Interviewer: The target is an AAA family ATPase from Pseudomonadota: MHILITGAAGSGTSTLARAVAGATHARVLETDDFFWRPTEPPYQQKCDAGERAQALSSALHASGDTVVAGALMGWGHDLEHAFDLVVFLYLPTDLRLTRLKAREEQRFGKVDPEFLNWAAQYDAGTAEGRSLAGHRQWLGQRTCPVLRLEHDESVDDRLQQVLLARHAIVRVG

The starting binder is: IVFPTPEDRAQLDGDQFREFLREYKRQVREEAAAQGIELTDEDLAKIRSPEDLEELLREKQRQR

Predicted structure:
Amino acid sequence: MHILITGAAGSGTSTLARAVAGATHARVLETDDFFWRPTEPPYQQKCDAGERAQALSSALHASGDTVVAGALMGWGHDLEHAFDLVVFLYLPTDLRLTRLKAREEQRFGKVDPEFLNWAAQYDAGTAEGRSLAGHRQWLGQRTCPVLRLEHDESVDDRLQQVLLARHAIVRVG
Amino acid sequence: IVFPTPEDRAQLDGDQFREFLREYKRQVREEAAAQGIELTDEDLAKIRSPEDLEELLREKQRQR
């Protein structure tokens, strides 16, 4: 079983992915880990689009149950349709920014205003990149079940909803 | 120096984009410092290409 957990920055995708993987004994894959070749200093060599899509597809086929966290829009039709369940996480802008500010303070000791300004534009879609409208359009193109978690819920509450949706798929298959 | 693109912002998750942006800014500041120039966050926000960086550094040199 392959599950994708995706959403806006600050919506909790990696946290939920780890919780689901722990409960289901699945492997966690982060999409960003396929974007860059390892370099010193980091972030000096991108994998091209075909290379990263093939690498992630190969990791999915080599693994049993997997949970993928991150963004896959535009990575390729076959990879974007390789999931048995898609989970979309959304929180209103003020809640997302509050969570991002707290994480930035904890990780870096300060807040990067450029990053927060970019993250603040998700709902309106005024910045380049991921937008609420773009994600919802992409979700409408899925042929697998889509679970939308769009409330301020605990990780445990989100986990239980994912496990129920996963269980329904396993019973059918 | 790898300059951020609109595609990077579209496809990277927020945490890795944030780390990439931090490393990018570090490298740009290091290049400017090699020429005796200190860049502000406002200066960095204006740079989108190697050509923008070169022009900004020339402008800063004229202002010294």

Designer: All structures and outcomes here are computed predictions rather than measurements.

Interviewer: What happens with the binder changes Val2Ser, Asp8Trp, Glu19Gln and Phe20Trp?

Designer: The mutant underperforms in silico, so the start remains our reference, the best design so far. Neither has a reliable placement on the target, so contacts cannot explain the loss.

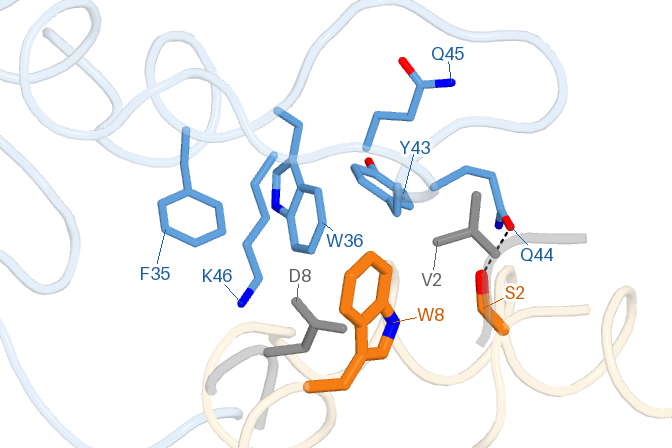
Val2Ser and Asp8Trp near target Phe35, Trp36 and Gln44, with old side chains gray, new ones orange and target residues blue. The close-ups each come from a single predicted structure, whose polar contacts are dashed; the text follows the consensus of the predictions, so the two can differ.

Interviewer: And Gln11Phe, in helix 1?

Designer: Predicted binding is essentially unchanged. Swapping an amide for an aromatic ring leaves the placement uncertain, and the reference stays.

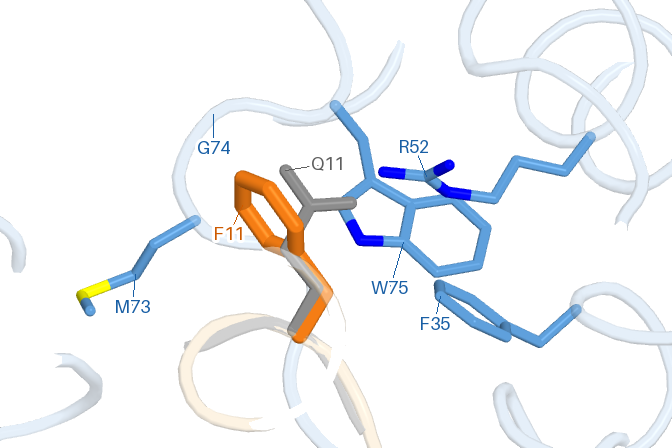
Gln11Phe beside target Phe35, Arg52 and Trp75.

Interviewer: What about Leu12Met in the loop, with Glu19Phe and Glu23Val in helix 2?

Designer: They are disfavored by the calculation and dropped. Making helix 2 more hydrophobic yields no dependable interface to interpret.

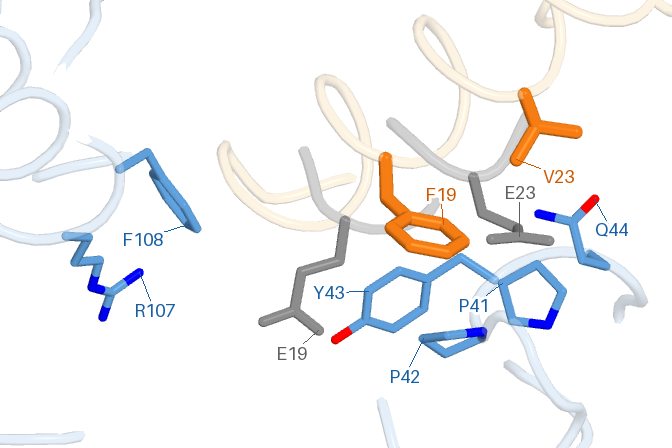
Glu19Phe and Glu23Val near target Tyr43 and Arg107.

Interviewer: How do Asp15Val and Leu21Phe fare?

Designer: This helix 2 pair is expected to hurt and is discarded. With a charge removed and a ring added, the binder still finds no definite site.

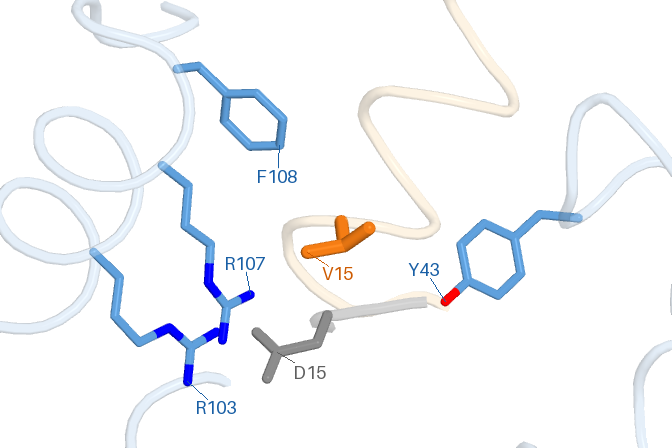
Asp15Val near target Arg103 and Arg107.

Interviewer: And Arg9Glu with Glu23Gln?

Designer: The calculation is about neutral, so neither is kept. Reversing a charge in helix 1 and removing one in helix 2 leaves the docking unresolved.

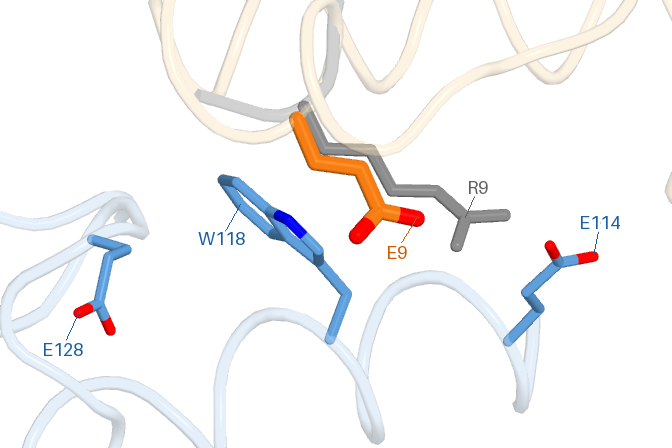
Arg9Glu with target Glu114, Trp118 and Glu128.

Interviewer: What does Glu19Asp do?

Designer: It is predicted to boost binding and gives a new reference. The binder now has a credible placement, with Asp19 against target Tyr43 and salt-bridged to target Arg107. The shorter side chain may position the same charge better. The earlier glutamine and phenylalanine lack that charge, though both come with other changes.

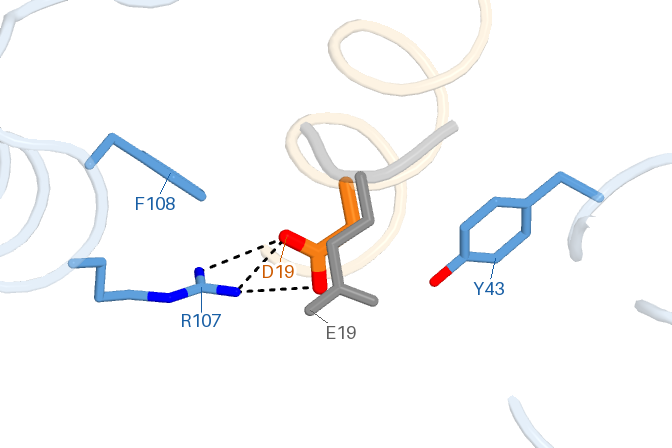
Glu19Asp beside target Tyr43 and Arg107.

Interviewer: What about Leu12Ile, Phe20Tyr, Leu21Val and Ala45Gly?

Designer: Predicted binding is reduced, the placement becomes uncertain, and the reference stays. There, Leu12 rests on target Phe35 and Trp36, Phe20 on target Trp36 and Tyr43, and Leu21 on target Glu114 and Phe115, while Ala45 in helix 3 only grazes the target. These hydrophobic contacts may depend on exact shape, but no single change can be blamed.

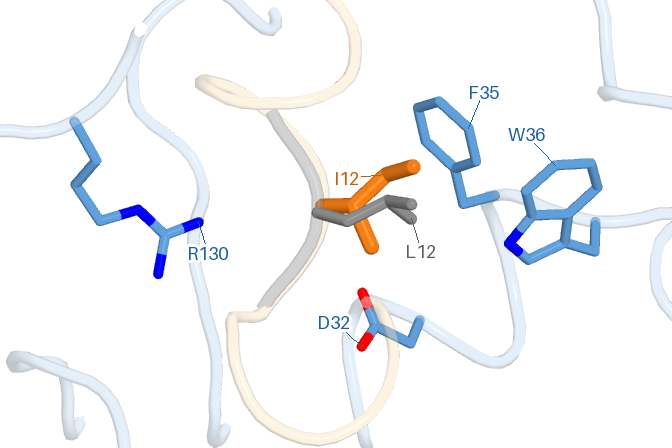
Leu12Ile near target Phe35, Trp36 and Arg130.

Interviewer: And Pro6Ala, Gln11Asn, Asp13Ser and Phe17Tyr?

Designer: The set is favored by the calculation and carried forward. In the loop, Ser13 replaces a like-charge encounter with target Asp32 by a hydrogen bond, keeping its backbone bond. Asn11 trades a hydrogen bond to target Arg52 for one to target Trp75, and touches target Phe35. Positions 6 and 17 keep their partners, while Asp19 loses its salt bridge. Relief of repulsion is a plausible contributor, though not isolated.

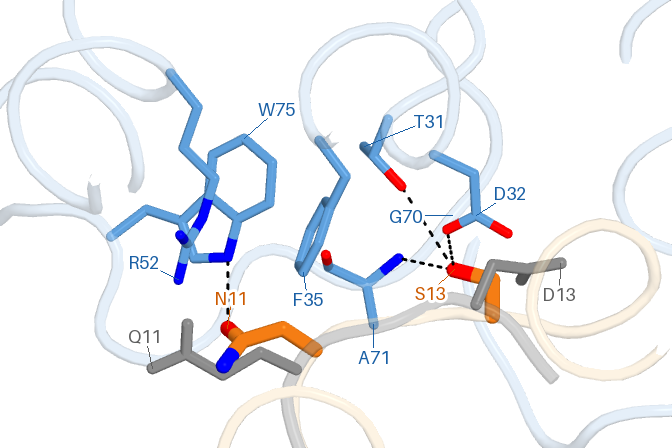
Asp13Ser and Gln11Asn among target Asp32, Phe35, Arg52 and Trp75.

Interviewer: How does Lys25His, in helix 2, compare?

Designer: It comes out about level in silico, so lysine stays. Salt bridges to target Asp112 and Glu114 give way to a hydrogen bond with that glutamate, suggesting that a full positive charge is dispensable here.

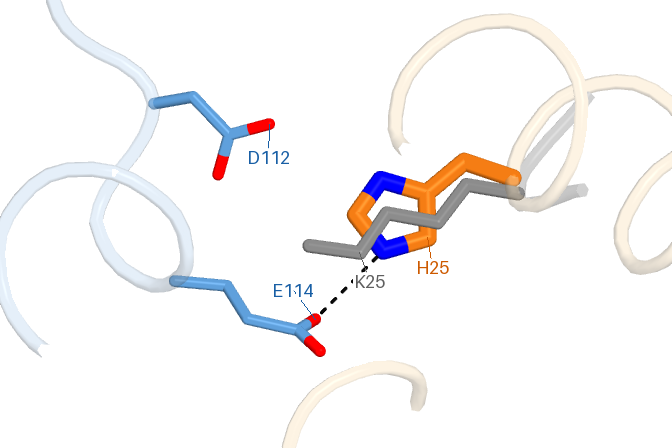
Lys25His beside target Asp112 and Glu114.

Interviewer: What of Asp15Ser, Gln16Trp, Leu21Met and Arg22Gly?

Designer: They are predicted to diminish binding sharply, leave no reliable placement, and are dropped. In the reference, Asp15 pairs with target Arg103, Gln16 hydrogen-bonds to target Asp33 and Trp36, and Leu21 and Arg22 lie against target Phe115 and Phe108, respectively. Lost charge, crowding by tryptophan or a glycine loosening helix 2 could each contribute.

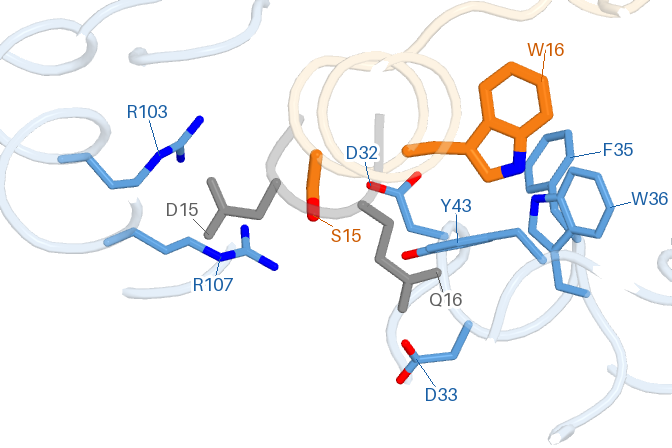
Gln16Trp and Asp15Ser near target Asp32, Trp36 and Arg103.

Interviewer: And Thr5Ser, Arg9Ser and Tyr24Gln?

Designer: This mutant outperforms the reference in silico and replaces it. Ser5 hydrogen-bonds to target Lys46, which threonine only brushes. Where Arg9 leans on target Trp118 and bonds to it through the backbone, Ser9 hydrogen-bonds to that tryptophan and to the backbone of target Glu128. Gln24 gives up tyrosine's bond to target Glu114. The new bonds may outweigh that loss.

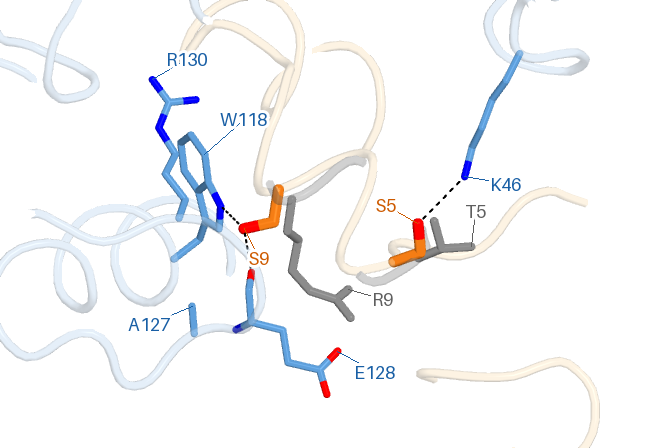
Arg9Ser and Thr5Ser with target Lys46, Trp118 and Glu128.

Interviewer: What does Asp8Leu do in helix 1?

Designer: Predicted binding is improved, and leucine is kept. It exchanges a salt bridge with target Lys46 for contact with target Phe35 and Trp36, so covering these rings seems worth more than the ion pair. Elsewhere, binder Arg48 gains a salt bridge to target Glu114. The earlier tryptophan here says little, since it comes with other changes in an unplaced binder.

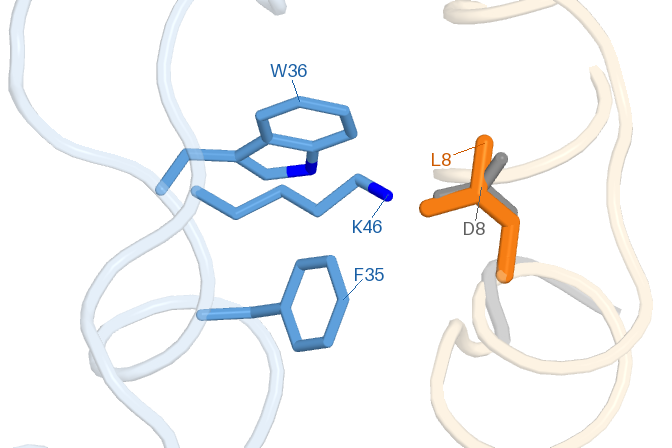
Asp8Leu beside target Phe35, Trp36 and Lys46.

Interviewer: And Glu7Ile with Glu23Leu?

Designer: They are strongly disfavored by the calculation and discarded. Ile7 touches target Trp36 but forfeits salt bridges to target Lys46 and Arg52. Leu23 keeps contact with target Tyr43 and adds target Pro41 and Pro42. Binder Ala6 and Leu8 lose their packing, hinting that helix 1 shifts without its charged anchor, though the changes are not separated.

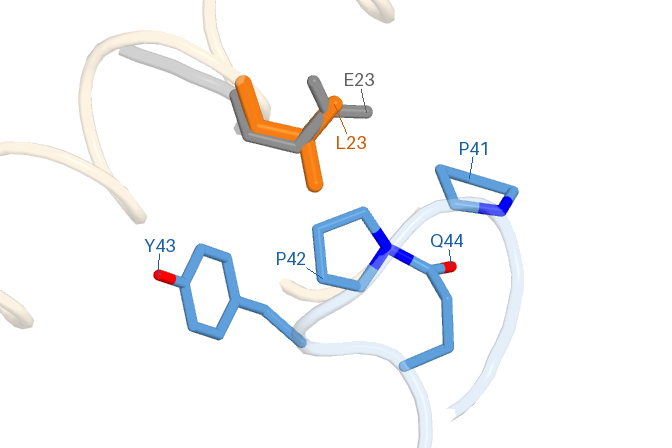
Glu23Leu near target Pro41, Pro42 and Tyr43.

Interviewer: How about Asp15Phe, Gln16Ala and Arg26Lys in helix 2?

Designer: They are expected to hurt, so the reference stands. Phe15 lies against target Leu100 and Arg103, replacing salt bridges to target Arg103 and Arg107. Ala16 loses glutamine's contacts with target Trp36 and Tyr43, while position 26 hardly engages either way. The added packing apparently fails to repay these losses.

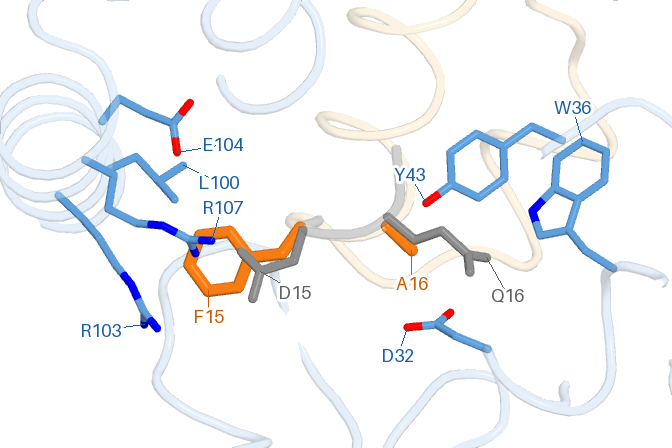
Asp15Phe and Gln16Ala among target Asp32, Leu100, Arg103 and Arg107.

Interviewer: And Gly14Phe, Asp15Gln, Gln16Tyr and Glu23Phe?

Designer: The mutant underperforms badly in silico, has no trustworthy placement, and is set aside. In the reference, Gly14 skims target Ala9, Phe115 and Trp118, so a ring may not fit there. Removing the charge on Asp15 or enlarging positions 16 and 23 could also matter.

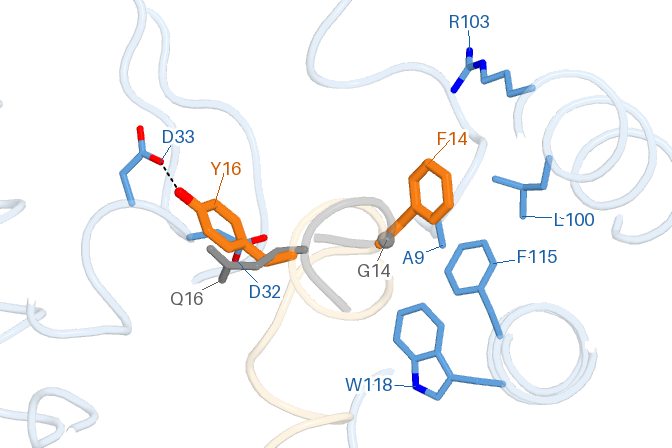
Gly14Phe and Gln16Tyr near target Ala9, Asp32, Phe115 and Trp118.

Interviewer: What happens with Gln16Gly and Lys25His?

Designer: The pair is predicted to boost binding and joins the reference. Gly16 only brushes target Asp32, giving up glutamine's contacts, while His25 again trades salt bridges for a hydrogen bond to target Glu114. Binder Asn11 gains a bond to target Arg52, and binder Asp41 a salt bridge to target Lys110. Histidine's earlier neutrality points toward glycine, though on a different reference. Local contacts do not explain the gain; perhaps the binder settles differently.

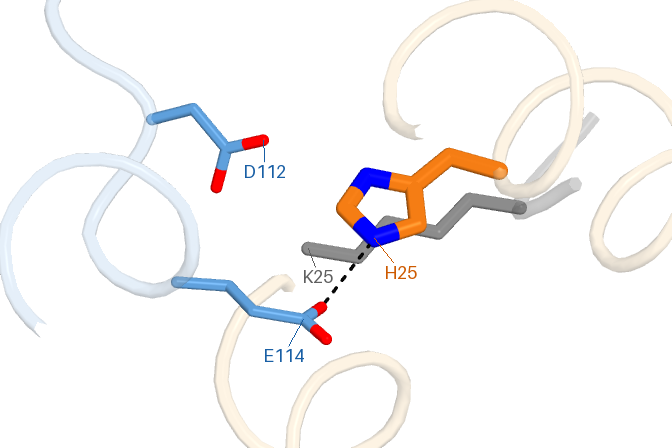
Lys25His with target Asp112 and Glu114.

Interviewer: What about Ile1Leu, Glu7Gln, Arg26Ile and Asp41Thr?

Designer: Predicted binding is greatly reduced, the placement turns uncertain, and none is kept. In the reference, Ile1 and Arg26 scarcely reach the target, whereas Glu7 and Asp41 pair with target Lys46 and Lys110, respectively. Neutralizing those acids is the likelier cause.

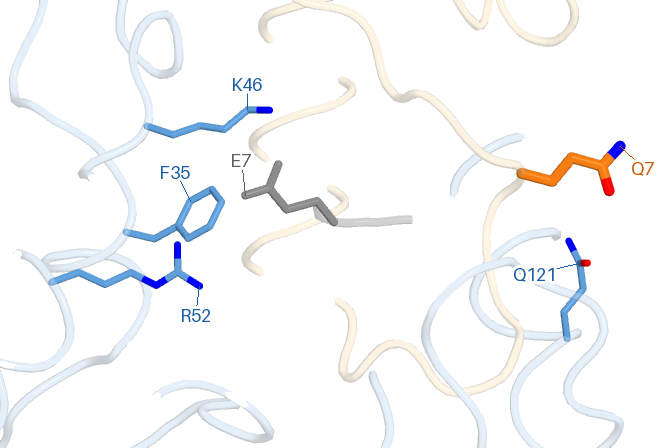
Glu7Gln, overlaid on the reference's pose, near target Phe35, Lys46 and Arg52.

Interviewer: Which design comes out best overall?

Designer: The one carrying Thr5Ser, Pro6Ala, Asp8Leu, Arg9Ser, Gln11Asn, Asp13Ser, Gln16Gly, Phe17Tyr, Glu19Asp, Tyr24Gln and Lys25His. It far outperforms the start in silico and has a confidently predicted interface. Its sequence is: IVFPSAELSANLSGDGYRDFLREQHRQVREEAAAQGIELTDEDLAKIRSPEDLEELLREKQRQR

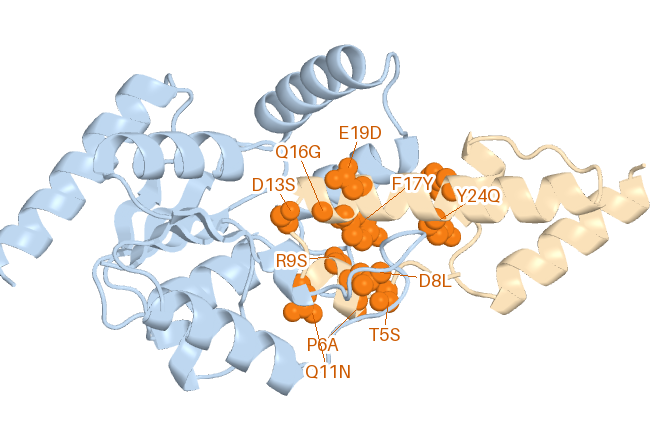
The whole final complex, with the target pale blue, the binder pale orange and side chains that differ from the start as orange spheres.

Interviewer: What does this target want from a binder?

Designer: The predictions favor hydrophobic cover for its aromatic residues: binder Leu8 and Leu12 on target Phe35 and Trp36, Phe20 on target Trp36, Tyr17 on target Trp118, and Leu21 on target Phe115. Around these, they favor acids at binder positions 7, 15 and 41, facing target Lys46, Arg103 and Lys110, and a short aspartate at 19 beside target Tyr43. Small polar side chains at binder positions 9, 11 and 13 supply hydrogen bonds.

Only Leu8 and Asp19 show their predicted benefit as single changes; the rest is inferred from grouped changes and contacts. With that caution, the predictions favor avoiding bulky rings at binder positions 14 and 16, an acid next to target Asp32, reshaped side chains at binder positions 12, 20 and 21, and loss of the acids at 7, 15 and 41.